The binder, an antibody Fv, covers a mixed surface on a MoaD/ThiS family protein from Chloroflexota: a helical patch, the side of a sheet, and a tail ending in three glycines. The contacts and outcomes described here all come from a structural model, so they are plausible predictions that no experiment has checked.

Target sequence: MRPKVKFILAGLLSKYAQGRREVEIEGGLTVERALEVLGIPSPMVGIVLVNGVQVTKDYFLQGDEVVKLVPLIGGG

Starting design: VH: QVQLVQSGAEVKKPGASVKVSCKASGYTFTLSLMNWVRQAPGQGLEWIGWILPLNGETKYNEKFKGRVTMTRDTSISTAYMELSRLRSDDTAVYYCATLPLEEEYLFMYWGQGTLVTVSS VL: DIQMTQSPSSLSASVGDRVTITCKASQNVDFFLAWFQQKPGKAPKALIYSASNLKSGVPSRFSGSGSGTDFTLTISSLQPEDFATYYCQQLYSKPLTFGQGTKLEIK

Numbering runs sequentially along each chain. Binder residues are marked heavy-chain or light-chain, and all others belong to the target.

## Tyrosine beside the helix

Heavy-chain Leu106 rests on target Gly11 and Leu12, light-chain Ser50 grazes Lys15, and heavy-chain Asn35 and Trp50 make no lasting contact. What follows from heavy-chain Asn35→Asp, Trp50→His and Leu106→Tyr with light-chain Ser50→Gln?

The variant ranks worse than the start, and the model cannot place it reliably. Tyrosine may crowd the helix, but any of the four mutations could be responsible.

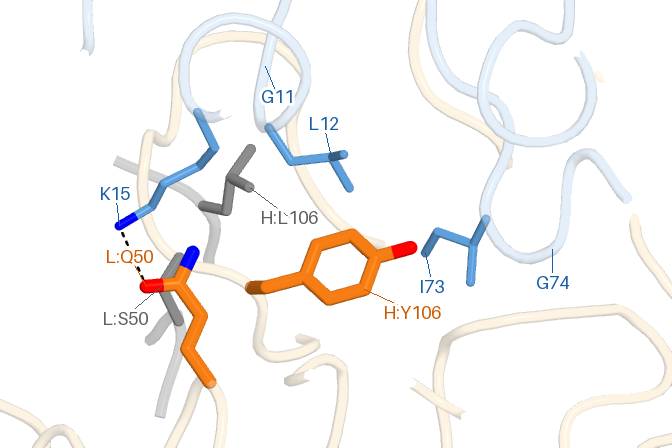
Heavy-chain Leu106→Tyr and light-chain Ser50→Gln, with old side chains gray, new ones orange, and target Gly11, Leu12 and Lys15 blue. Dashes in these pictures mark polar contacts in a single prediction; a bond that most other predictions lack is treated as absent in the text.

## A charge for a ring

Light-chain Phe32 lies against Leu12, Tyr16 and Met44. Suppose light-chain Phe32→Lys comes with light-chain Lys94→Ser, at the edge of Gly75, heavy-chain Glu103→Leu, at the edge of Gly11, and heavy-chain Asn35→Ser, outside the contacts. Which way does the ranking move?

It falls, and the binding position is uncertain. A charged lysine plausibly suits this greasy patch less well than a ring.

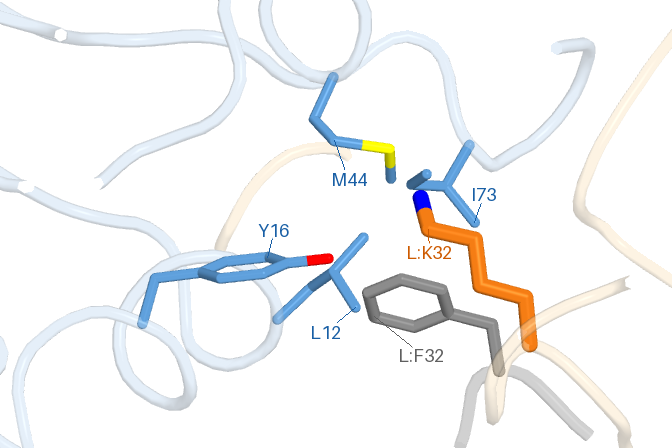
Light-chain Phe32→Lys, overlaid on the earlier pose, with target Leu12, Tyr16 and Met44.

## Trimming leucines

What about heavy-chain Leu33→Ala, Glu102→Asp and Leu106→Ala with light-chain Phe31→Tyr? The first two sites have no regular partner, heavy-chain Leu106 covers Gly11 and Leu12, and light-chain Phe31 meets Lys15.

These mutations are expected to hurt. No dependable complex emerges, so lost nonpolar cover over Leu12 is only a guess.

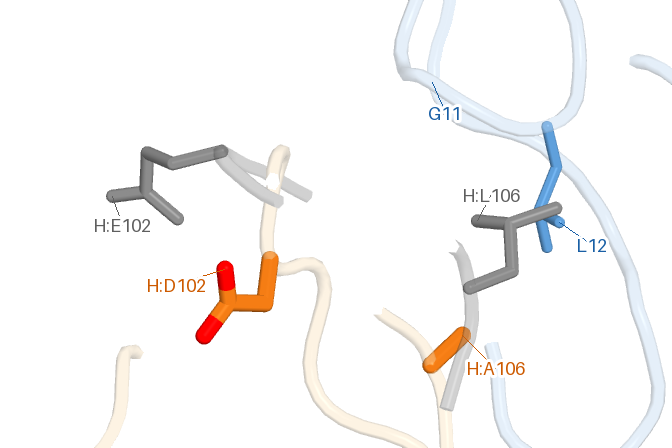
Heavy-chain Leu106→Ala and Glu102→Asp, with target Gly11 and Leu12.

## Around the margins

Heavy-chain Leu33 and Glu102 lack consistent contacts, and heavy-chain Leu54 only brushes target Gln54. Do heavy-chain Leu33→Met, Leu54→Gln and Glu102→Tyr matter?

They bring a predicted loss and an unsettled placement, which the sparse original contacts do not explain.

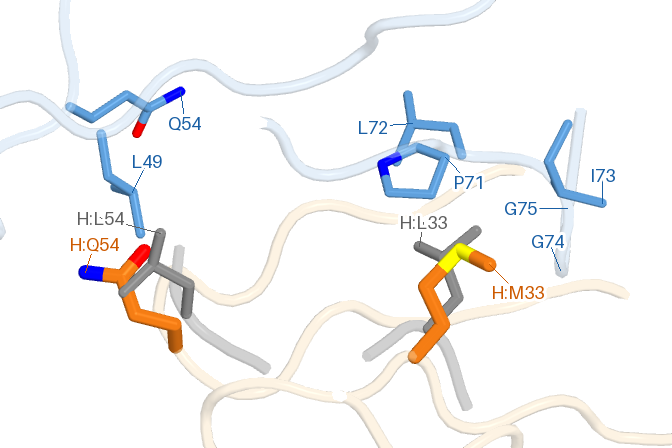
Heavy-chain Leu33→Met and Leu54→Gln, overlaid on the earlier pose, with target Gln54, Leu72 and Ile73.

## Adding a hydroxyl

Light-chain Phe32→Tyr adds a hydroxyl to the ring facing Leu12, Tyr16 and Met44. How does it fare with heavy-chain Asn55→Asp, which borders target Gln54, and heavy-chain Phe107→Met, at a site without stable contact?

The combination is inferior by the score. With no trustworthy geometry, we cannot separate the hydroxyl's effect from that of its companions.

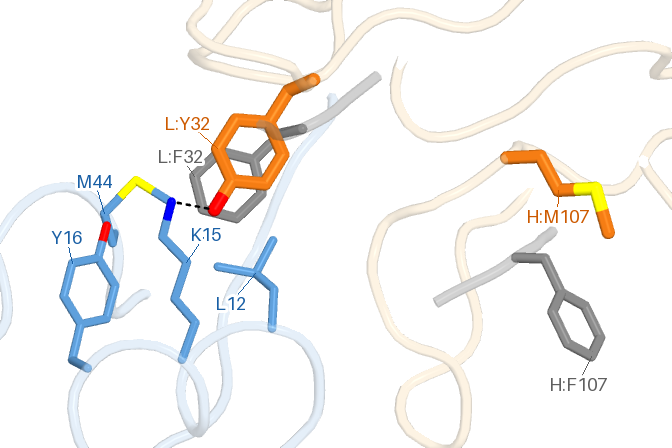
Light-chain Phe32→Tyr and heavy-chain Phe107→Met, with target Leu12, Tyr16 and Met44.

## Removing two acids

Heavy-chain Leu52 touches Ile47, heavy-chain Glu104 forms a salt bridge with Arg21, and light-chain Asp30 hydrogen-bonds to Tyr16. What do heavy-chain Leu52→Phe and Glu104→Phe with light-chain Asp30→Asn do?

Predicted binding is reduced, and the complex is poorly defined. Added bulk or altered polar pairing could be the cause. The start remains the best design so far.

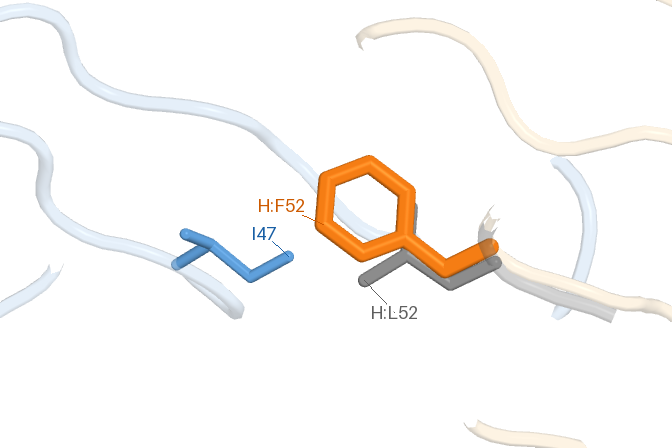
Heavy-chain Leu52→Phe, overlaid on the earlier pose, with target Ile47.

## Amides and tyrosines

Take heavy-chain Leu33→Gln and Glu103→Tyr with light-chain Phe32→Tyr and Lys94→Asn. Of the old residues, the first has no firm contact, the second skims Gly11, the third covers Leu12, Tyr16 and Met44, and the fourth skims Gly75. What would you expect?

The predicted gain is large, and all four mutations carry forward. Heavy-chain Gln33 hydrogen-bonds to the backbone of Ile73, and light-chain Asn94 to that of Gly74. Light-chain Tyr32 bonds to Tyr16 while still covering Leu12 and Met44, and heavy-chain Tyr103 stays peripheral. A glycine-rich tail offers mostly backbone, so amides probably suit it, though no single mutation can take the credit.

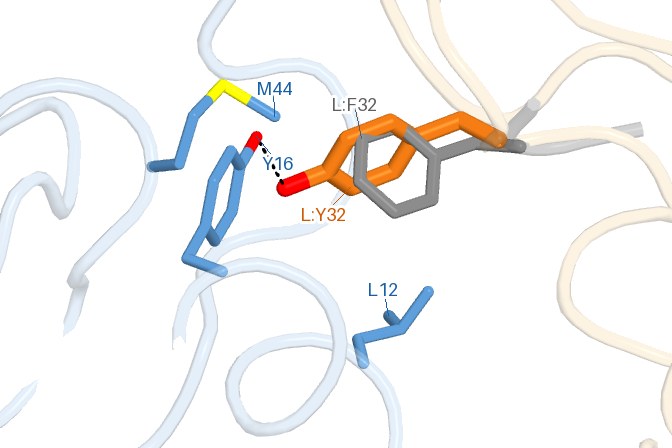
Light-chain Phe32→Tyr, with target Leu12, Tyr16 and Met44.

## A pair of alanines

Those amides now hold the backbone of Ile73 and Gly74. What happens with heavy-chain Gln33→Ala and light-chain Asn94→Ala?

The variant ranks far worse than the best design so far and has no clear binding position. Alanine's side chain cannot hydrogen-bond, suggesting that at least one amide anchors the tail.

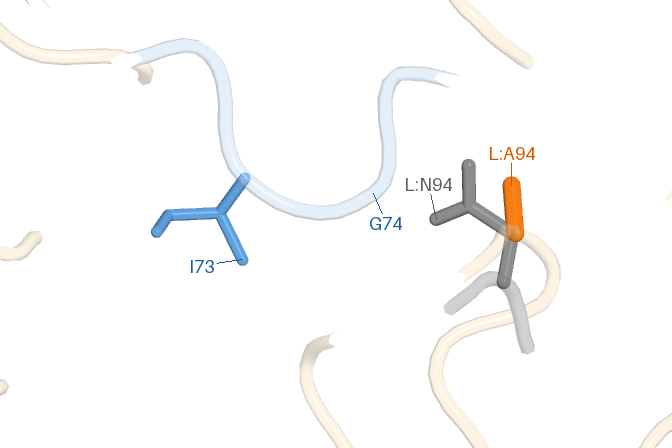
Light-chain Asn94→Ala, with target Ile73 and Gly74.

## Glutamine and glycine

Light-chain Asp30 now scarcely reaches Tyr16, while light-chain Tyr32 bonds to it and covers Leu12 and Met44. Where do light-chain Asp30→Gln and Tyr32→Gly leave us?

They leave us with a predicted loss. The glutamine bonds to Tyr16, but glycine hardly reaches Leu12, which also loses heavy-chain Leu106 and light-chain Phe31. A replacement hydrogen bond apparently cannot make up for the ring.

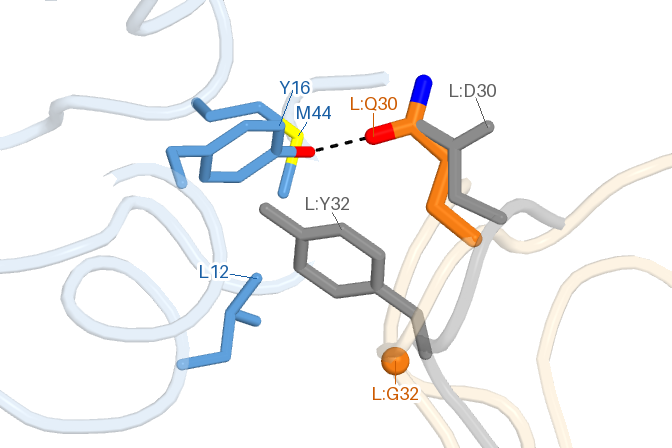
Light-chain Tyr32→Gly and Asp30→Gln, with target Leu12, Tyr16 and Met44.

## Across two light-chain loops

Light-chain Tyr32 engages Leu12, Tyr16 and Met44, light-chain Asn94 holds Gly74, and light-chain Pro95 has no regular partner. How do light-chain Tyr32→Phe, Asn94→Gly and Pro95→Thr compare?

Predicted binding is sharply reduced. Phenylalanine retains only Leu12, glycine just grazes Ile73 and Gly74, and threonine finds no partner. Lost hydrogen bonds and a floppier loop may both contribute.

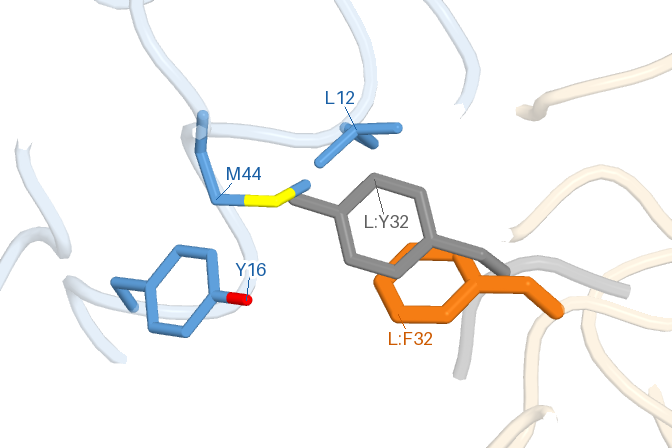
Light-chain Tyr32→Phe, with target Leu12, Tyr16 and Met44.

## Relocating rings

Heavy-chain Glu102 brushes Lys68 and Val70, light-chain Leu96 meets Ile73, and light-chain Tyr32 occupies its helical patch. What comes of heavy-chain Glu102→Phe with light-chain Tyr32→Leu and Leu96→Phe?

The variant ranks worse, and the binder shifts. Heavy-chain Phe102 reaches Ala10, Gly11 and Lys68, and light-chain Phe96 covers Ile73 and Gly74, but light-chain Leu32 merely skims Leu12. Other packing against Tyr16, Arg21 and Ile73 disappears, so the losses seem to outweigh the additions.

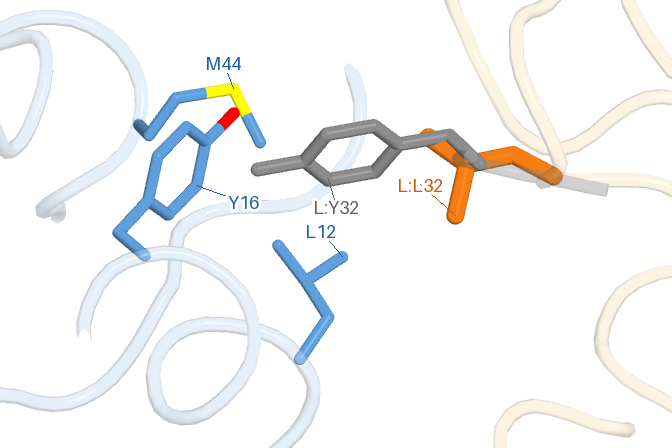
Light-chain Tyr32→Leu, with target Leu12, Tyr16 and Met44.

## Tryptophan and arginine

Heavy-chain Tyr103 lightly touches Ala10 and Gly11, heavy-chain Glu104 pairs with Arg21, and light-chain Asn53 bonds to Lys15. What is the effect of heavy-chain Tyr103→Phe and Glu104→Trp with light-chain Asn53→Arg?

Predicted binding is essentially unchanged, and the mutations are not kept. Phenylalanine sits much as tyrosine does. Tryptophan lies against Ile8, Leu9 and Arg21 and makes a backbone hydrogen bond with Gly11, while the new arginine puts positive charge near Lys15. Extra packing may offset poorer electrostatics.

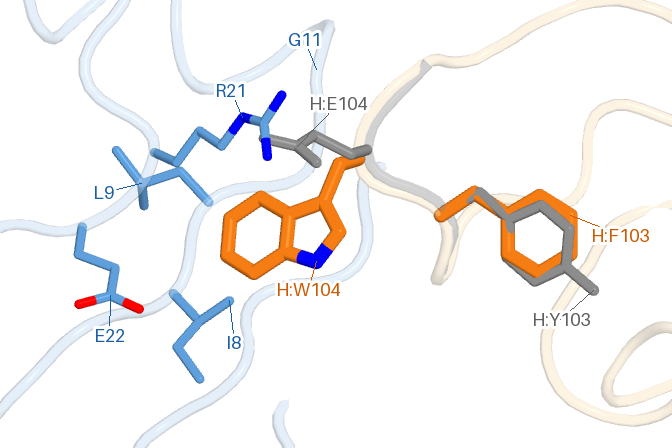
Heavy-chain Glu104→Trp and Tyr103→Phe, with target Ile8, Leu9, Gly11 and Arg21.

## Three heavy-chain leucines

Heavy-chain Leu54 contacts Ile47, heavy-chain Leu99 contacts Ile73, and heavy-chain Leu106 contacts Gly11 and Leu12. Do heavy-chain Leu54→Gln, Leu99→Ile and Leu106→Pro help or hurt?

They are expected to help, and this becomes the best design so far. The glutamine keeps Ile47 and adds a hydrogen bond to target Gln54, the isoleucine keeps Ile73, and the proline has no persistent contact. Heavy-chain Glu102 also gains a salt bridge to Lys68. The polar pairings may explain the gain, although the same glutamine appears in an earlier losing combination.

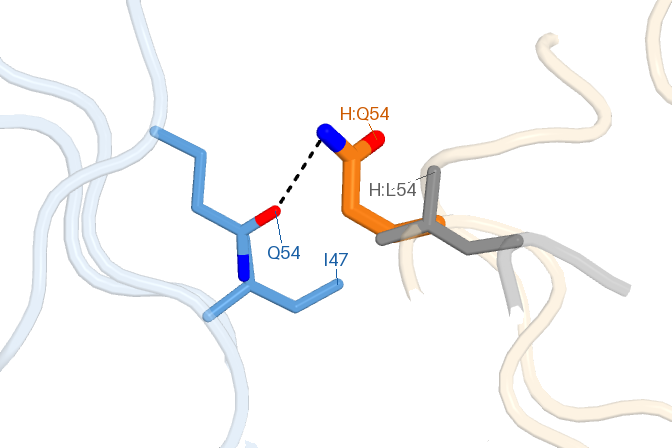
Heavy-chain Leu54→Gln, with target Ile47 and Gln54.

## Along the rim

Heavy-chain Asn55 and Tyr103 just reach target Gln54 and Gly11, respectively, while light-chain Phe31 leans on Lys15. How about heavy-chain Asn55→Arg and Tyr103→Phe with light-chain Phe31→Leu?

By the score, this variant is inferior. Both heavy-chain sites stay marginal, and the leucine loses contact. Light-chain Asp30 gains a salt bridge to Lys15, but light-chain Tyr32 loses its bond to Tyr16, perhaps because the neighbouring ring helps position it.

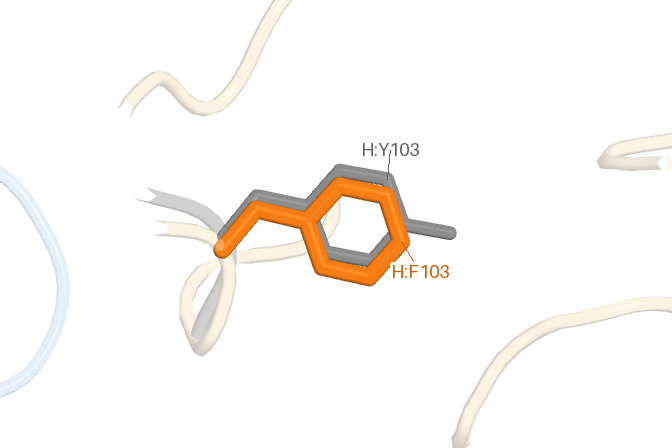
The heavy-chain Tyr103→Phe mutation in close-up.

## An acid and two serines

Heavy-chain Glu104 pairs with Arg21, light-chain Ser50 skirts Leu12 and Lys15, and light-chain Ser93 skirts Gly74 and Gly76. What results from heavy-chain Glu104→Thr with light-chain Ser50→Tyr and Ser93→Leu?

The variant ranks about level and is set aside. Threonine gives up the salt bridge, the new tyrosine covers Leu12, and leucine stays marginal. Backbone bonds to the tail appear while light-chain Tyr32 loses its hold on Leu12 and its bond to Tyr16, so the changes may cancel.

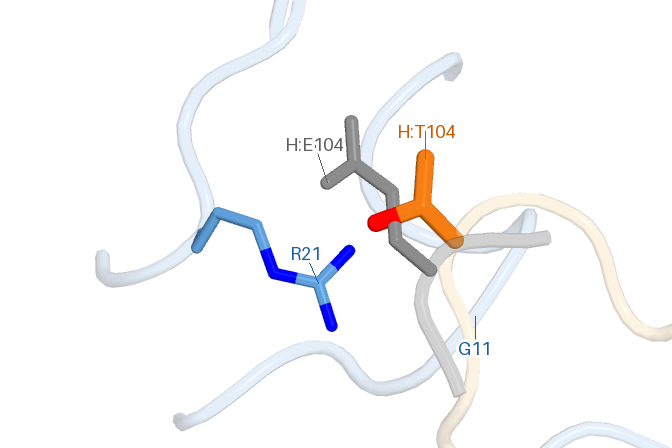
Heavy-chain Glu104→Thr, with target Gly11 and Arg21.

## Bulk and positive charge

Heavy-chain Leu101 nestles against Val70, Pro71 and Ile73, and light-chain Tyr32 engages Leu12 and Tyr16. Light-chain Ser50 and Ser93 graze the helix and tail, respectively. What do you predict for heavy-chain Leu101→Tyr with light-chain Tyr32→Lys, Ser50→Asn and Ser93→Lys?

A large predicted loss follows, with no credible placement. Crowding at the sheet and replacing the helix-facing ring with a charge are both reasonable suspects.

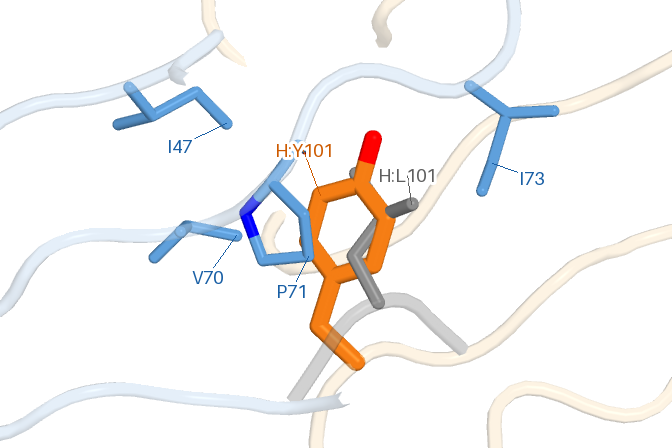
Heavy-chain Leu101→Tyr, overlaid on the earlier pose, with target Val70, Pro71 and Ile73.

## A loop and the framework

Heavy-chain Leu52 now rests on Leu72, and light-chain Tyr49, in the framework, rests on Leu12. Where do heavy-chain Leu52→His and light-chain Tyr49→Ile take the design?

Predicted binding is greatly improved, and both mutations stay. Histidine settles against Ile47, while isoleucine only brushes Leu12. Elsewhere, heavy-chain Gln33 picks up Leu72, light-chain Phe31 regains Tyr16, and light-chain Ser50 gains a backbone hydrogen bond to Lys15, though some heavy-chain packing is lost. The smaller framework residue may let the light chain sit closer, but the histidine could matter as much.

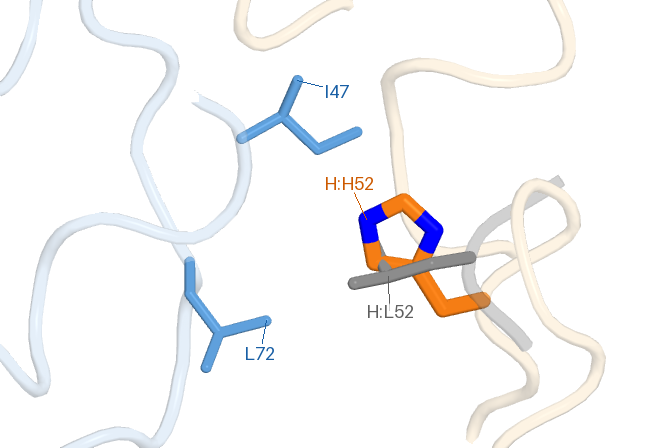
Heavy-chain Leu52→His, with target Ile47 and Leu72.

## What the target asks of a binder

That variant is the best overall, ranking far above the start with a confidently predicted interface.

Final design: VH: QVQLVQSGAEVKKPGASVKVSCKASGYTFTLSQMNWVRQAPGQGLEWIGWIHPQNGETKYNEKFKGRVTMTRDTSISTAYMELSRLRSDDTAVYYCATIPLEYEYPFMYWGQGTLVTVSS VL: DIQMTQSPSSLSASVGDRVTITCKASQNVDFYLAWFQQKPGKAPKALIISASNLKSGVPSRFSGSGSGTDFTLTISSLQPEDFATYYCQQLYSNPLTFGQGTKLEIK

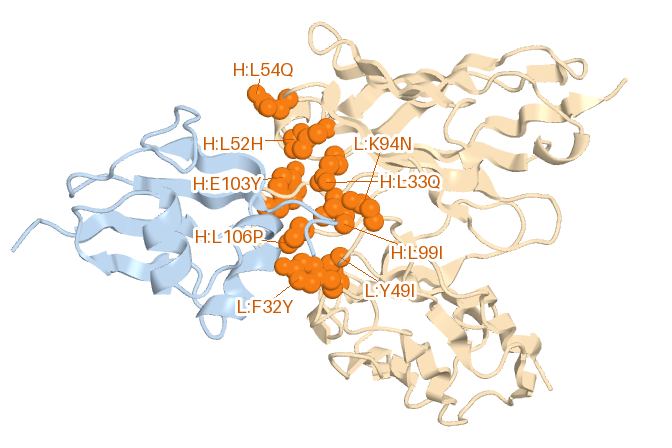
The final complex, with the target pale blue, the binder pale orange, and side chains that differ from the start as orange spheres.

At the tail, the predictions favor amides at heavy-chain 33 and light-chain 94 to bond with the backbone of Ile73 and Gly74. Aliphatic residues at heavy-chain 99 and light-chain 91 and 96 surround the side chain of Ile73, while the light-chain backbone pairs with the terminal glycines.

At the helical patch, they favor rings: phenylalanine at light-chain 31 against Lys15 and Tyr16, and tyrosine at light-chain 32, bonding to Tyr16 and covering Met44. Around the sheet, they favor histidine at heavy-chain 52 against Ile47, glutamine at heavy-chain 54 reaching target Gln54, and leucine at heavy-chain 101 against Pro71. The salt bridge from heavy-chain Glu104 to Arg21 appears replaceable when other contacts compensate.

Because every variant combines mutations, these preferences are inferences. The predictions argue against stripping the amides that hold the tail, putting a small, aliphatic or charged residue at light-chain 32 and, more tentatively, adding bulk at heavy-chain 101.